The target was an SMI1/KNR4 family protein from Hyphomicrobiales, possibly a single domain of it. Its site spanned helices and loops, mixing aromatic and aliphatic side chains with charged ones.

Target sequence: MDNYPENLKPPQDEWGGIDKTQFSQWWATVKAQFPTVPDNVAQYWLHEHWGRSPYRYMASRRYAFELMQWETLRLKEIRSTWDNFHPAQAGCIEQGRKLVTEEQFGQLYPTGVYMKAHKNFPAPIIVLDNRDGHLNVDYPPIWDVPACFALIEGHSRFSIASYLRSIGGLGHSVDVWLMKKNPH

The starting design was a 72-residue minibinder with two helices and a trailing loop: SEFEKLLSIAKRIFLENVEELEKSYEEKGDDSPKGEFLYNYKLQQIFDDFRDMVKMIIKYDKGEYDIKTDFI

All structures and binding effects described here came from computational prediction, not from experiments. Each round altered the running best. Swapped residues always belong to the binder, and the partners they touch to the target.

## Round 1: E22I, F37N

E22 in helix 1 had no lasting contact, while F37 in helix 2 lay against target R56, I142 and W143. The pair was predicted to be strongly beneficial and became the running best. I22 stayed uninvolved, but N37 hydrogen-bonded to the I142 backbone while still touching I142 and W143. An amide can satisfy an exposed loop backbone as a phenyl ring cannot, which may explain the gain, though neither swap was tested alone.

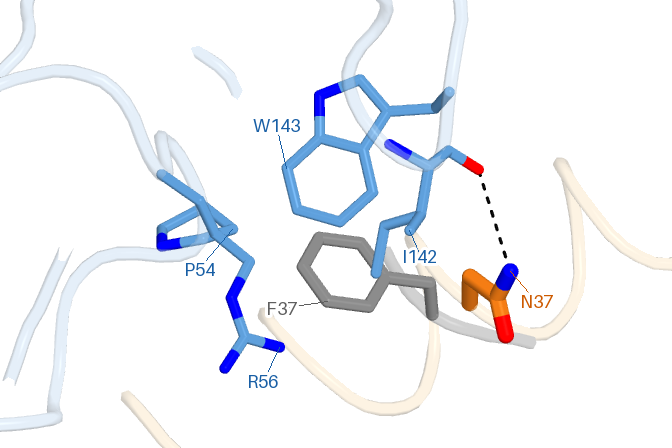
F37N beside I142 and W143, with the old side chain gray, the new one orange and target residues blue. In every panel, a dashed line is a polar contact in that particular model; the discussion ignores those that don't recur across predictions.

## Round 2: N17R, D49E, D52E

N17 in helix 1 touched target W82 and hydrogen-bonded to Q95 and K98. In helix 2, D49 grazed H155 and S156, and D52 paired with target R52. The prediction was deleterious. E49 remained marginal, E52 switched to K20, and R17 touched W82 and Q95 without hydrogen bonds. A positive charge probably suited K98 poorly.

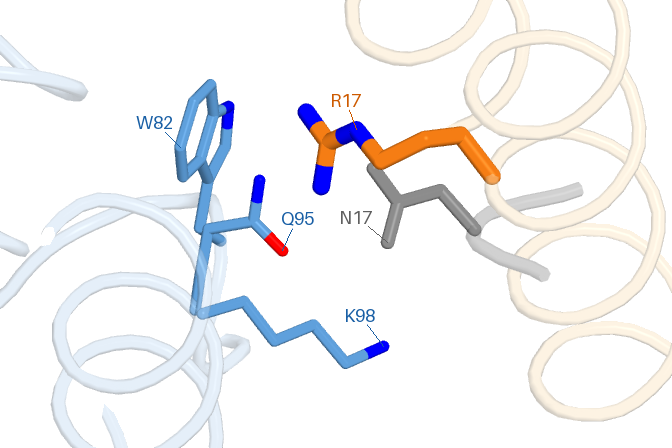
N17R with target W82, Q95 and K98.

## Round 3: N37F, K42M

Both helix 2 residues hydrogen-bonded to the target: N37 to the I142 backbone, K42 to N84 and the W82 backbone. Swapping them was predicted to be severely deleterious, and no reliable complex emerged. Neither new side chain can donate such bonds. Since the starting design had docked with F37, losing the lysine plausibly contributed.

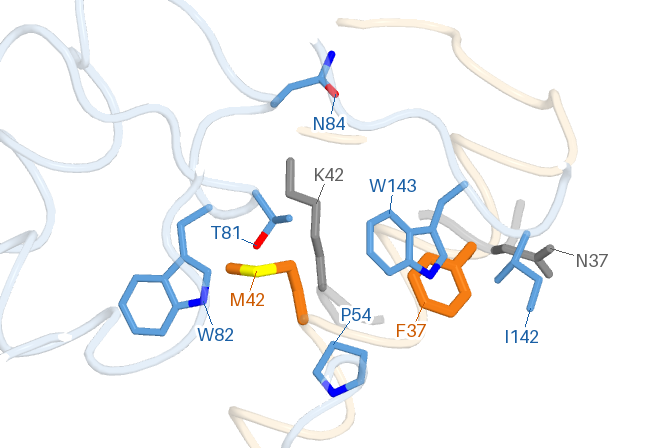
N37F and K42M with target W82, N84, I142 and W143.

## Round 4: Q45R, I46V, Y65F

In helix 2, Q45 brushed target H155 and I46 rested on W82, while Y65 in the loop met P110. These swaps came out neutral in prediction and were not kept. V46 and F65 preserved their contacts, as conservative replacements often do. R45 reached W82 and hydrogen-bonded to H155, with no net reward.

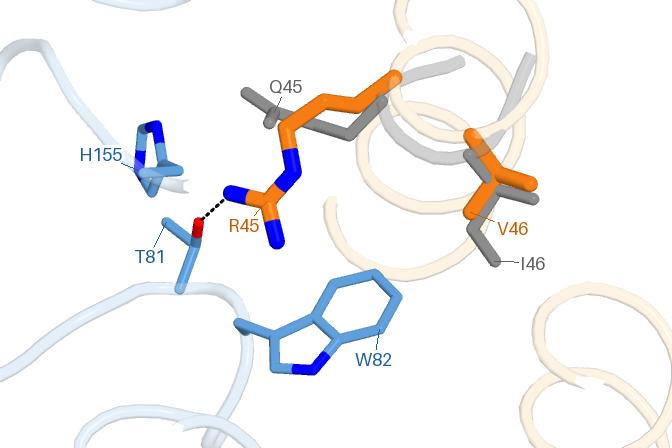
Q45R and I46V with target T81, W82 and H155.

## Round 5: I9R, E16W

In helix 1, I9 sat against target F105 and E16 formed a salt bridge with K98. The predicted effect was heavily deleterious. R9 still reached F105, but W16 found no partner, and the binder's R12 and N17 lost their bonds to E102 and Q95. Putting charge on a hydrophobic patch while removing an ion pair probably unsettled this helix.

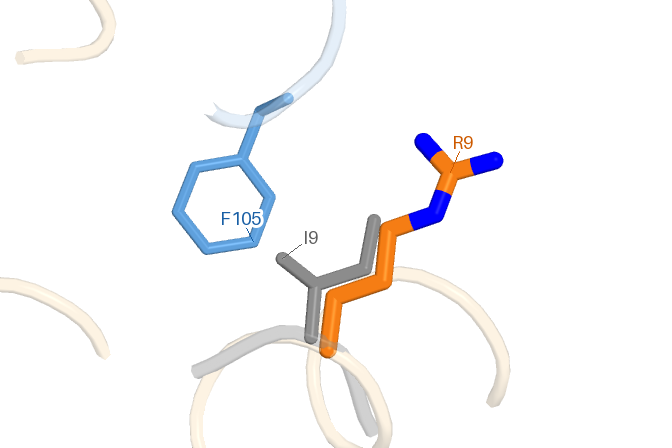
I9R by target F105, with the old binder laid onto the new pose.

## Round 6: D48Y, K55Y

Helix 2 residues D48 and K55 formed salt bridges with target R52 and D13, and K55 also touched W15. The change was predicted to be neutral, leaving the running best in place. Y48 hydrogen-bonded to the G51 backbone and Y55 to D13, while binder D49 picked up R52. These new links may have offset the lost ion pairs.

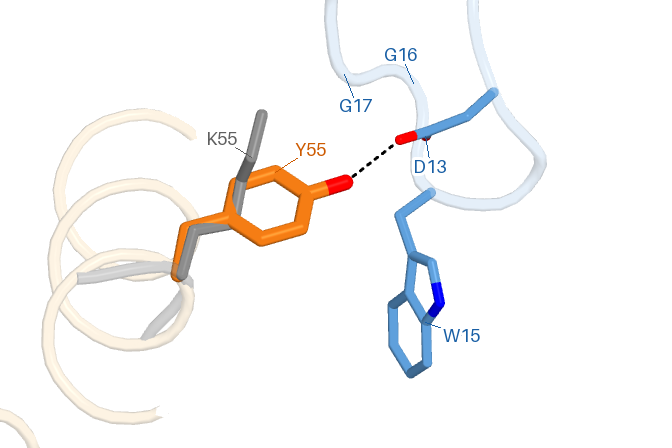
K55Y with target D13 and W15.

## Round 7: D49H, Y60P

D49 only skimmed target H155 and S156, whereas Y60, late in helix 2, leaned on L108. Prediction rated the pair strongly deleterious. Neither new residue held a contact, the binder shifted, and helix 1 lost its salt bridges to K98 and E102. Proline lacks the backbone NH a helix needs, making it the likelier cause.

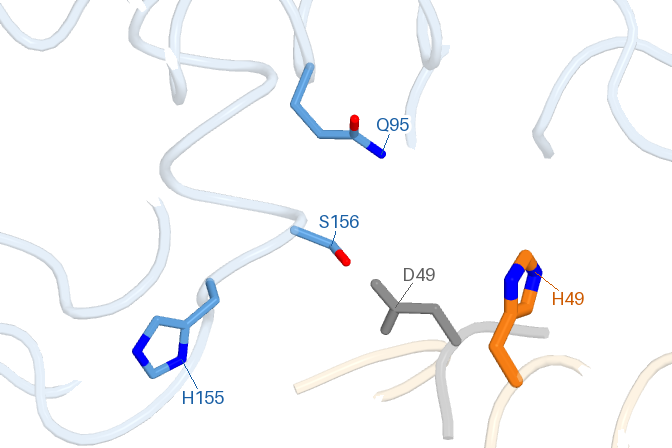
D49H with target Q95, H155 and S156.

## Round 8: Q45N, D48S, R51Q

Along helix 2, Q45 lightly met target H155, D48 paired with R52, and R51 sat near that same positive charge. A deleterious effect was predicted. N45 and Q51 had no partners, S48 merely touched R52, and binder contacts with D13 and W15 faded. Relieving the repulsion apparently did not cover a salt bridge removed without replacement.

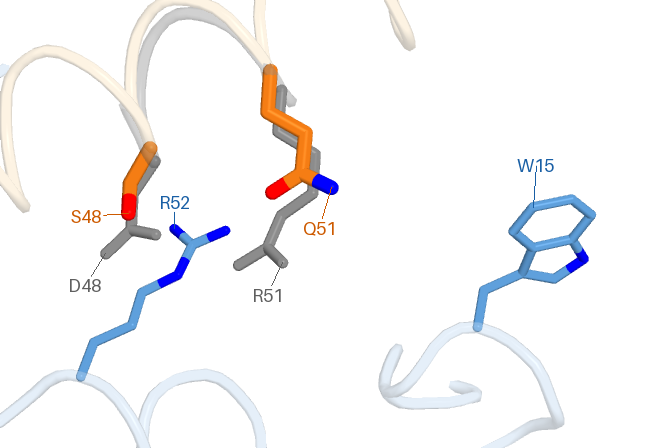
D48S and R51Q with target W15 and R52.

## Round 9: R12Q, I67T

R12 in helix 1 paired with target E102, and I67 in the loop covered P110 and V113. The outcome was predicted to be neutral, and the swaps were dropped. Q12 lost the salt bridge and T67 kept only V113, suggesting that both lost contacts were dispensable.

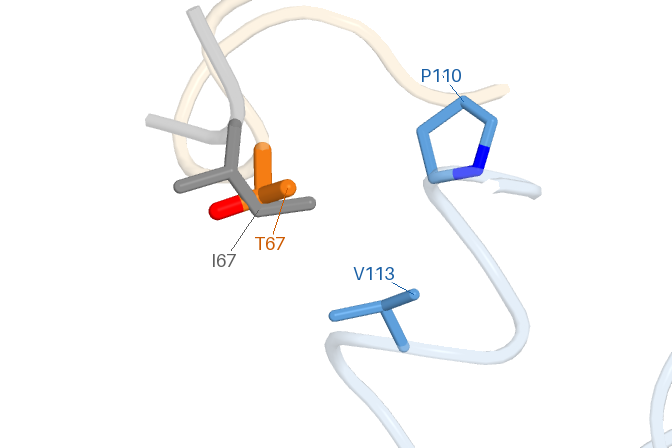
I67T with target P110 and V113.

## Round 10: K5L, K42R, V54P

K5 in helix 1 grazed target Q104. In helix 2, K42 bonded to W82 and N84, and V54 touched W15. Together the swaps were predicted to be highly deleterious. R42 retained the hydrogen bonds, but L5 and P54 touched nothing steadily, and binder M56 and Y60 left F105 and L108. The proline probably distorted helix 2.

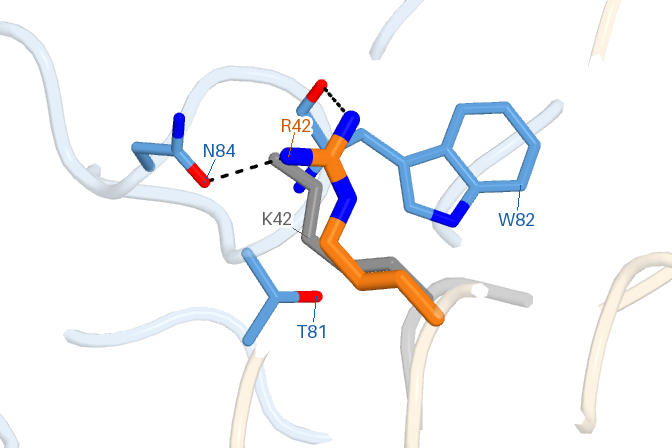
K42R with target T81, W82 and N84.

## Round 11: R12V, L38V, D48T

R12 and D48 paired with target E102 and R52, and L38 in helix 2 nestled against T81 and W143. This set was sharply deleterious in prediction, yielding no trustworthy binding mode. Both side chains had been replaced harmlessly before, so suspicion fell on shortening L38, or on adding several beta-branched residues, which favor helices poorly.

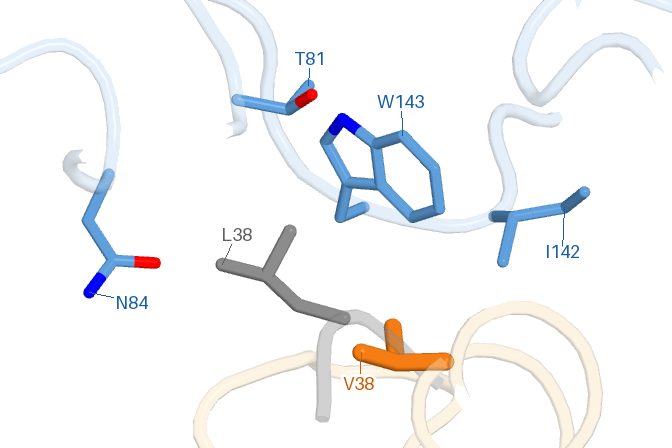
L38V with target T81, I142 and W143.

## Round 12: E20Y, N37E

E20 in helix 1 paired with target K98, and N37 bonded to the I142 backbone. The swaps were predicted to be deleterious. The binder moved, Y20 settled on W82, and E37 touched I142 without a hydrogen bond. A carboxylate cannot donate to a backbone carbonyl, which may account for part of the loss.

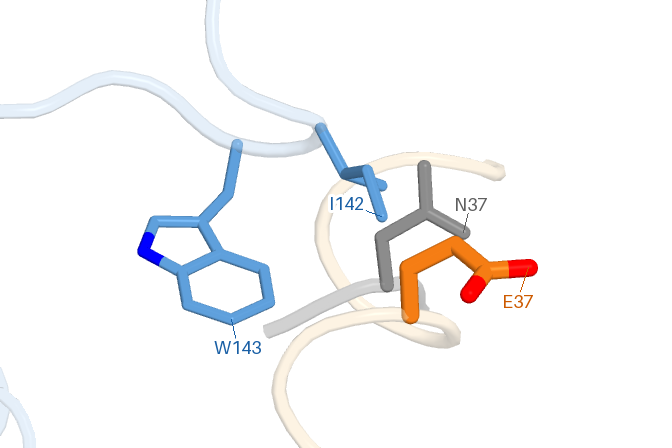
N37E with target I142 and W143.

## Round 13: E16P, Y41F, M56K

E16 paired with target K98. In helix 2, Y41 contacted P54, T81 and W143, and M56 lay across F105, Y109 and P110. The predicted result was severely deleterious, with no dependable docking. A proline within helix 1 and a charge on the hydrophobic patch were both likelier causes than the missing tyrosine hydroxyl.

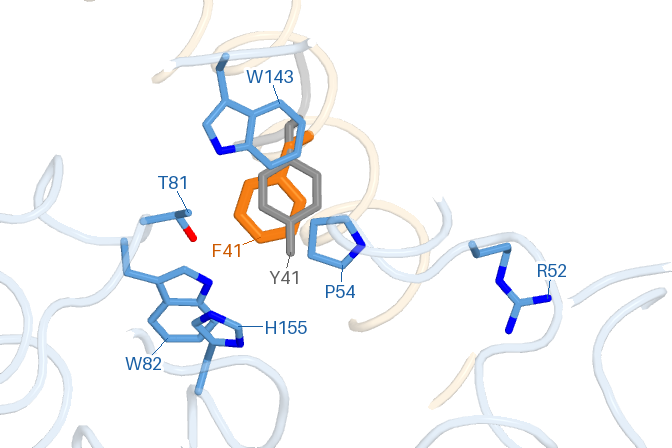
Y41F with target P54, T81 and W143.

## Round 14: M53Y, T69E, F71L

M53 in helix 2 touched target F105. In the loop, T69 had no steady partner and F71 touched P122. The trio was predicted to be strongly beneficial and became the running best.

Y53 spread over L99, F105 and Y109 and hydrogen-bonded to Q95, its ring and hydroxyl suiting a hydrophobic patch with a polar rim. L71 fitted among P110, Y114 and P122, its backbone bonding to T111. E69 only brushed K20, but binder D70 gained a salt bridge there. Better fit at both helix and loop probably helped, though their shares could not be separated.

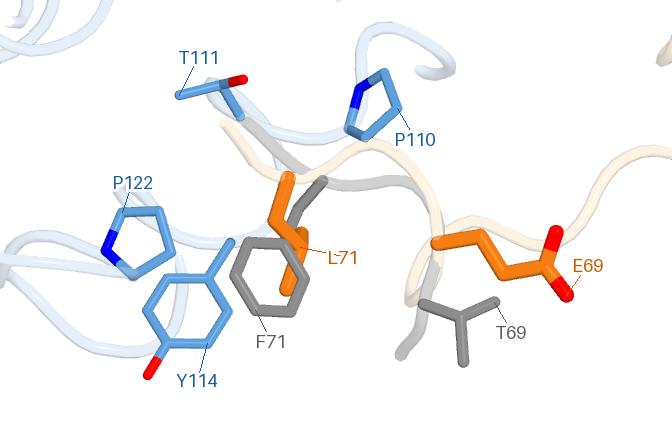
F71L and T69E with target P110, T111, Y114 and P122.

## Round 15: N37A, Y53I, Y65R

N37 bonded to the target's I142 backbone, Y53 to Q95 while covering the F105 patch, and Y65 to the L108 backbone while touching P110. Replacing them was predicted to be very deleterious. A37 made only glancing contact, I53 kept just F105, and R65 disengaged. Losing hydrogen bonds and packing across the interface likely added up.

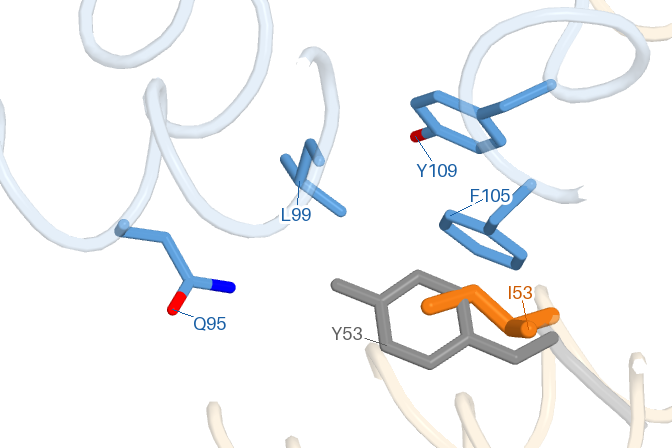
Y53I with target Q95, L99, F105 and Y109.

## Round 16: I13F, N17D

In helix 1, I13 lay against target K98 and F105, and N17 touched W82 and bonded to Q95 and K98. Prediction found the pair neutral, so it was not adopted. F13 additionally reached E102, and D17 traded hydrogen bonds for a salt bridge with K98. That lysine seemed to accept an amide or acid more readily than the earlier arginine.

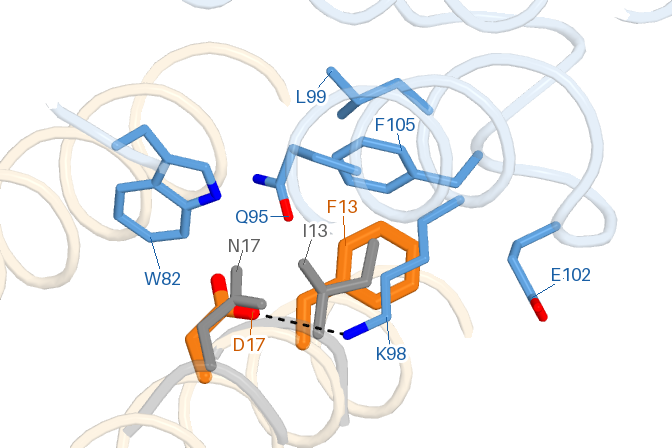
I13F and N17D with target W82, K98, E102 and F105.

## Round 17: K5R, M56Q, I58M

K5 and I58 had faint contacts with target Q104 and W15, while M56 spanned F105, Y109 and P110. The combination was predicted to be deleterious. The binder shifted, R5 bonded to Q107 and M58 met W15, but Q56 only skimmed L108. As with lysine earlier, a polar side chain at 56 probably suited the patch poorly.

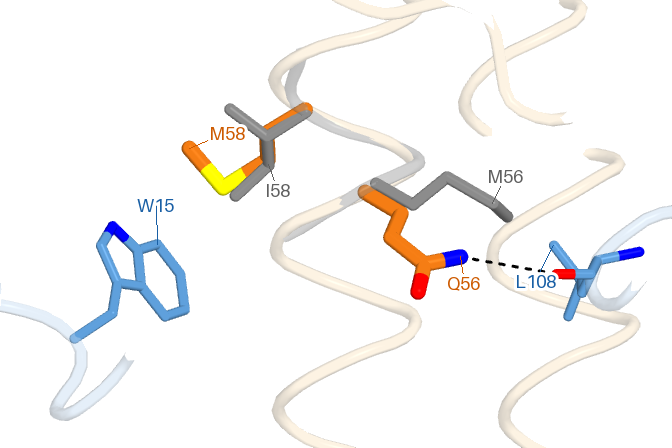
M56Q and I58M with target W15 and L108, the old binder laid onto the new pose.

## Round 18: L6M, K34E, L71F

L6 in helix 1 touched target Q104, F105 and L108. K34 in helix 2 rested on W143 and paired with D144, and L71 sat among P110, Y114 and P122. The swaps were predicted to be gravely deleterious, leaving no credible complex. Earlier designs had docked with F71, so charge reversal beside D144 was a plausible but unisolated cause.

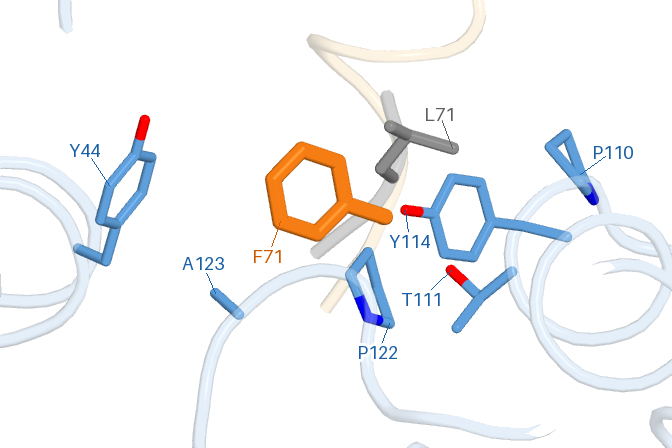
L71F with target P110, T111, Y114 and P122.

## What the predictions favor

The best design came from round 14 and carried E22I, F37N, M53Y, T69E and F71L. It was predicted to bind far better than the start, with a confidently modelled interface.

Final sequence: SEFEKLLSIAKRIFLENVEELIKSYEEKGDDSPKGENLYNYKLQQIFDDFRDYVKMIIKYDKGEYDIKEDLI

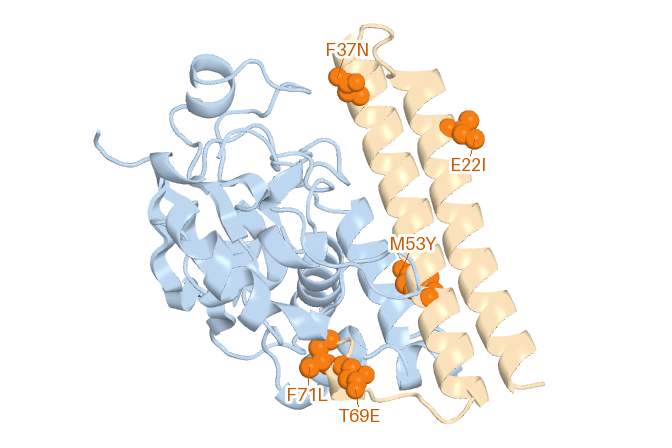
The final complex, with the target pale blue, the binder pale orange and changed side chains as orange spheres.

Because swaps came in groups, preferences at single positions remain inferences. The predictions favored covering the target's F105 to P110 patch with hydrophobic binder residues L6, I9, I13 and M56, plus a tyrosine at 53 that also reached Q95. In the binder's loop, they favored leucine at 71 against target P110, Y114 and P122.

At the target's W82 and W143 loops, they favored binder L38 and Y41 for packing, with hydrogen-bond donors N37 and K42 facing the backbone. Complementary charge was favored too: an acid at 16 and an amide or acid at 17 for target K98, and lysine at 34 for D144. Binder positions 12, 45, 55 and 67 appeared more forgiving.

The predictions disfavored prolines in the helices, charged or polar residues at 9 and 56, and like charges facing target K98 or D144. Extra contacts alone did not ensure a better prediction.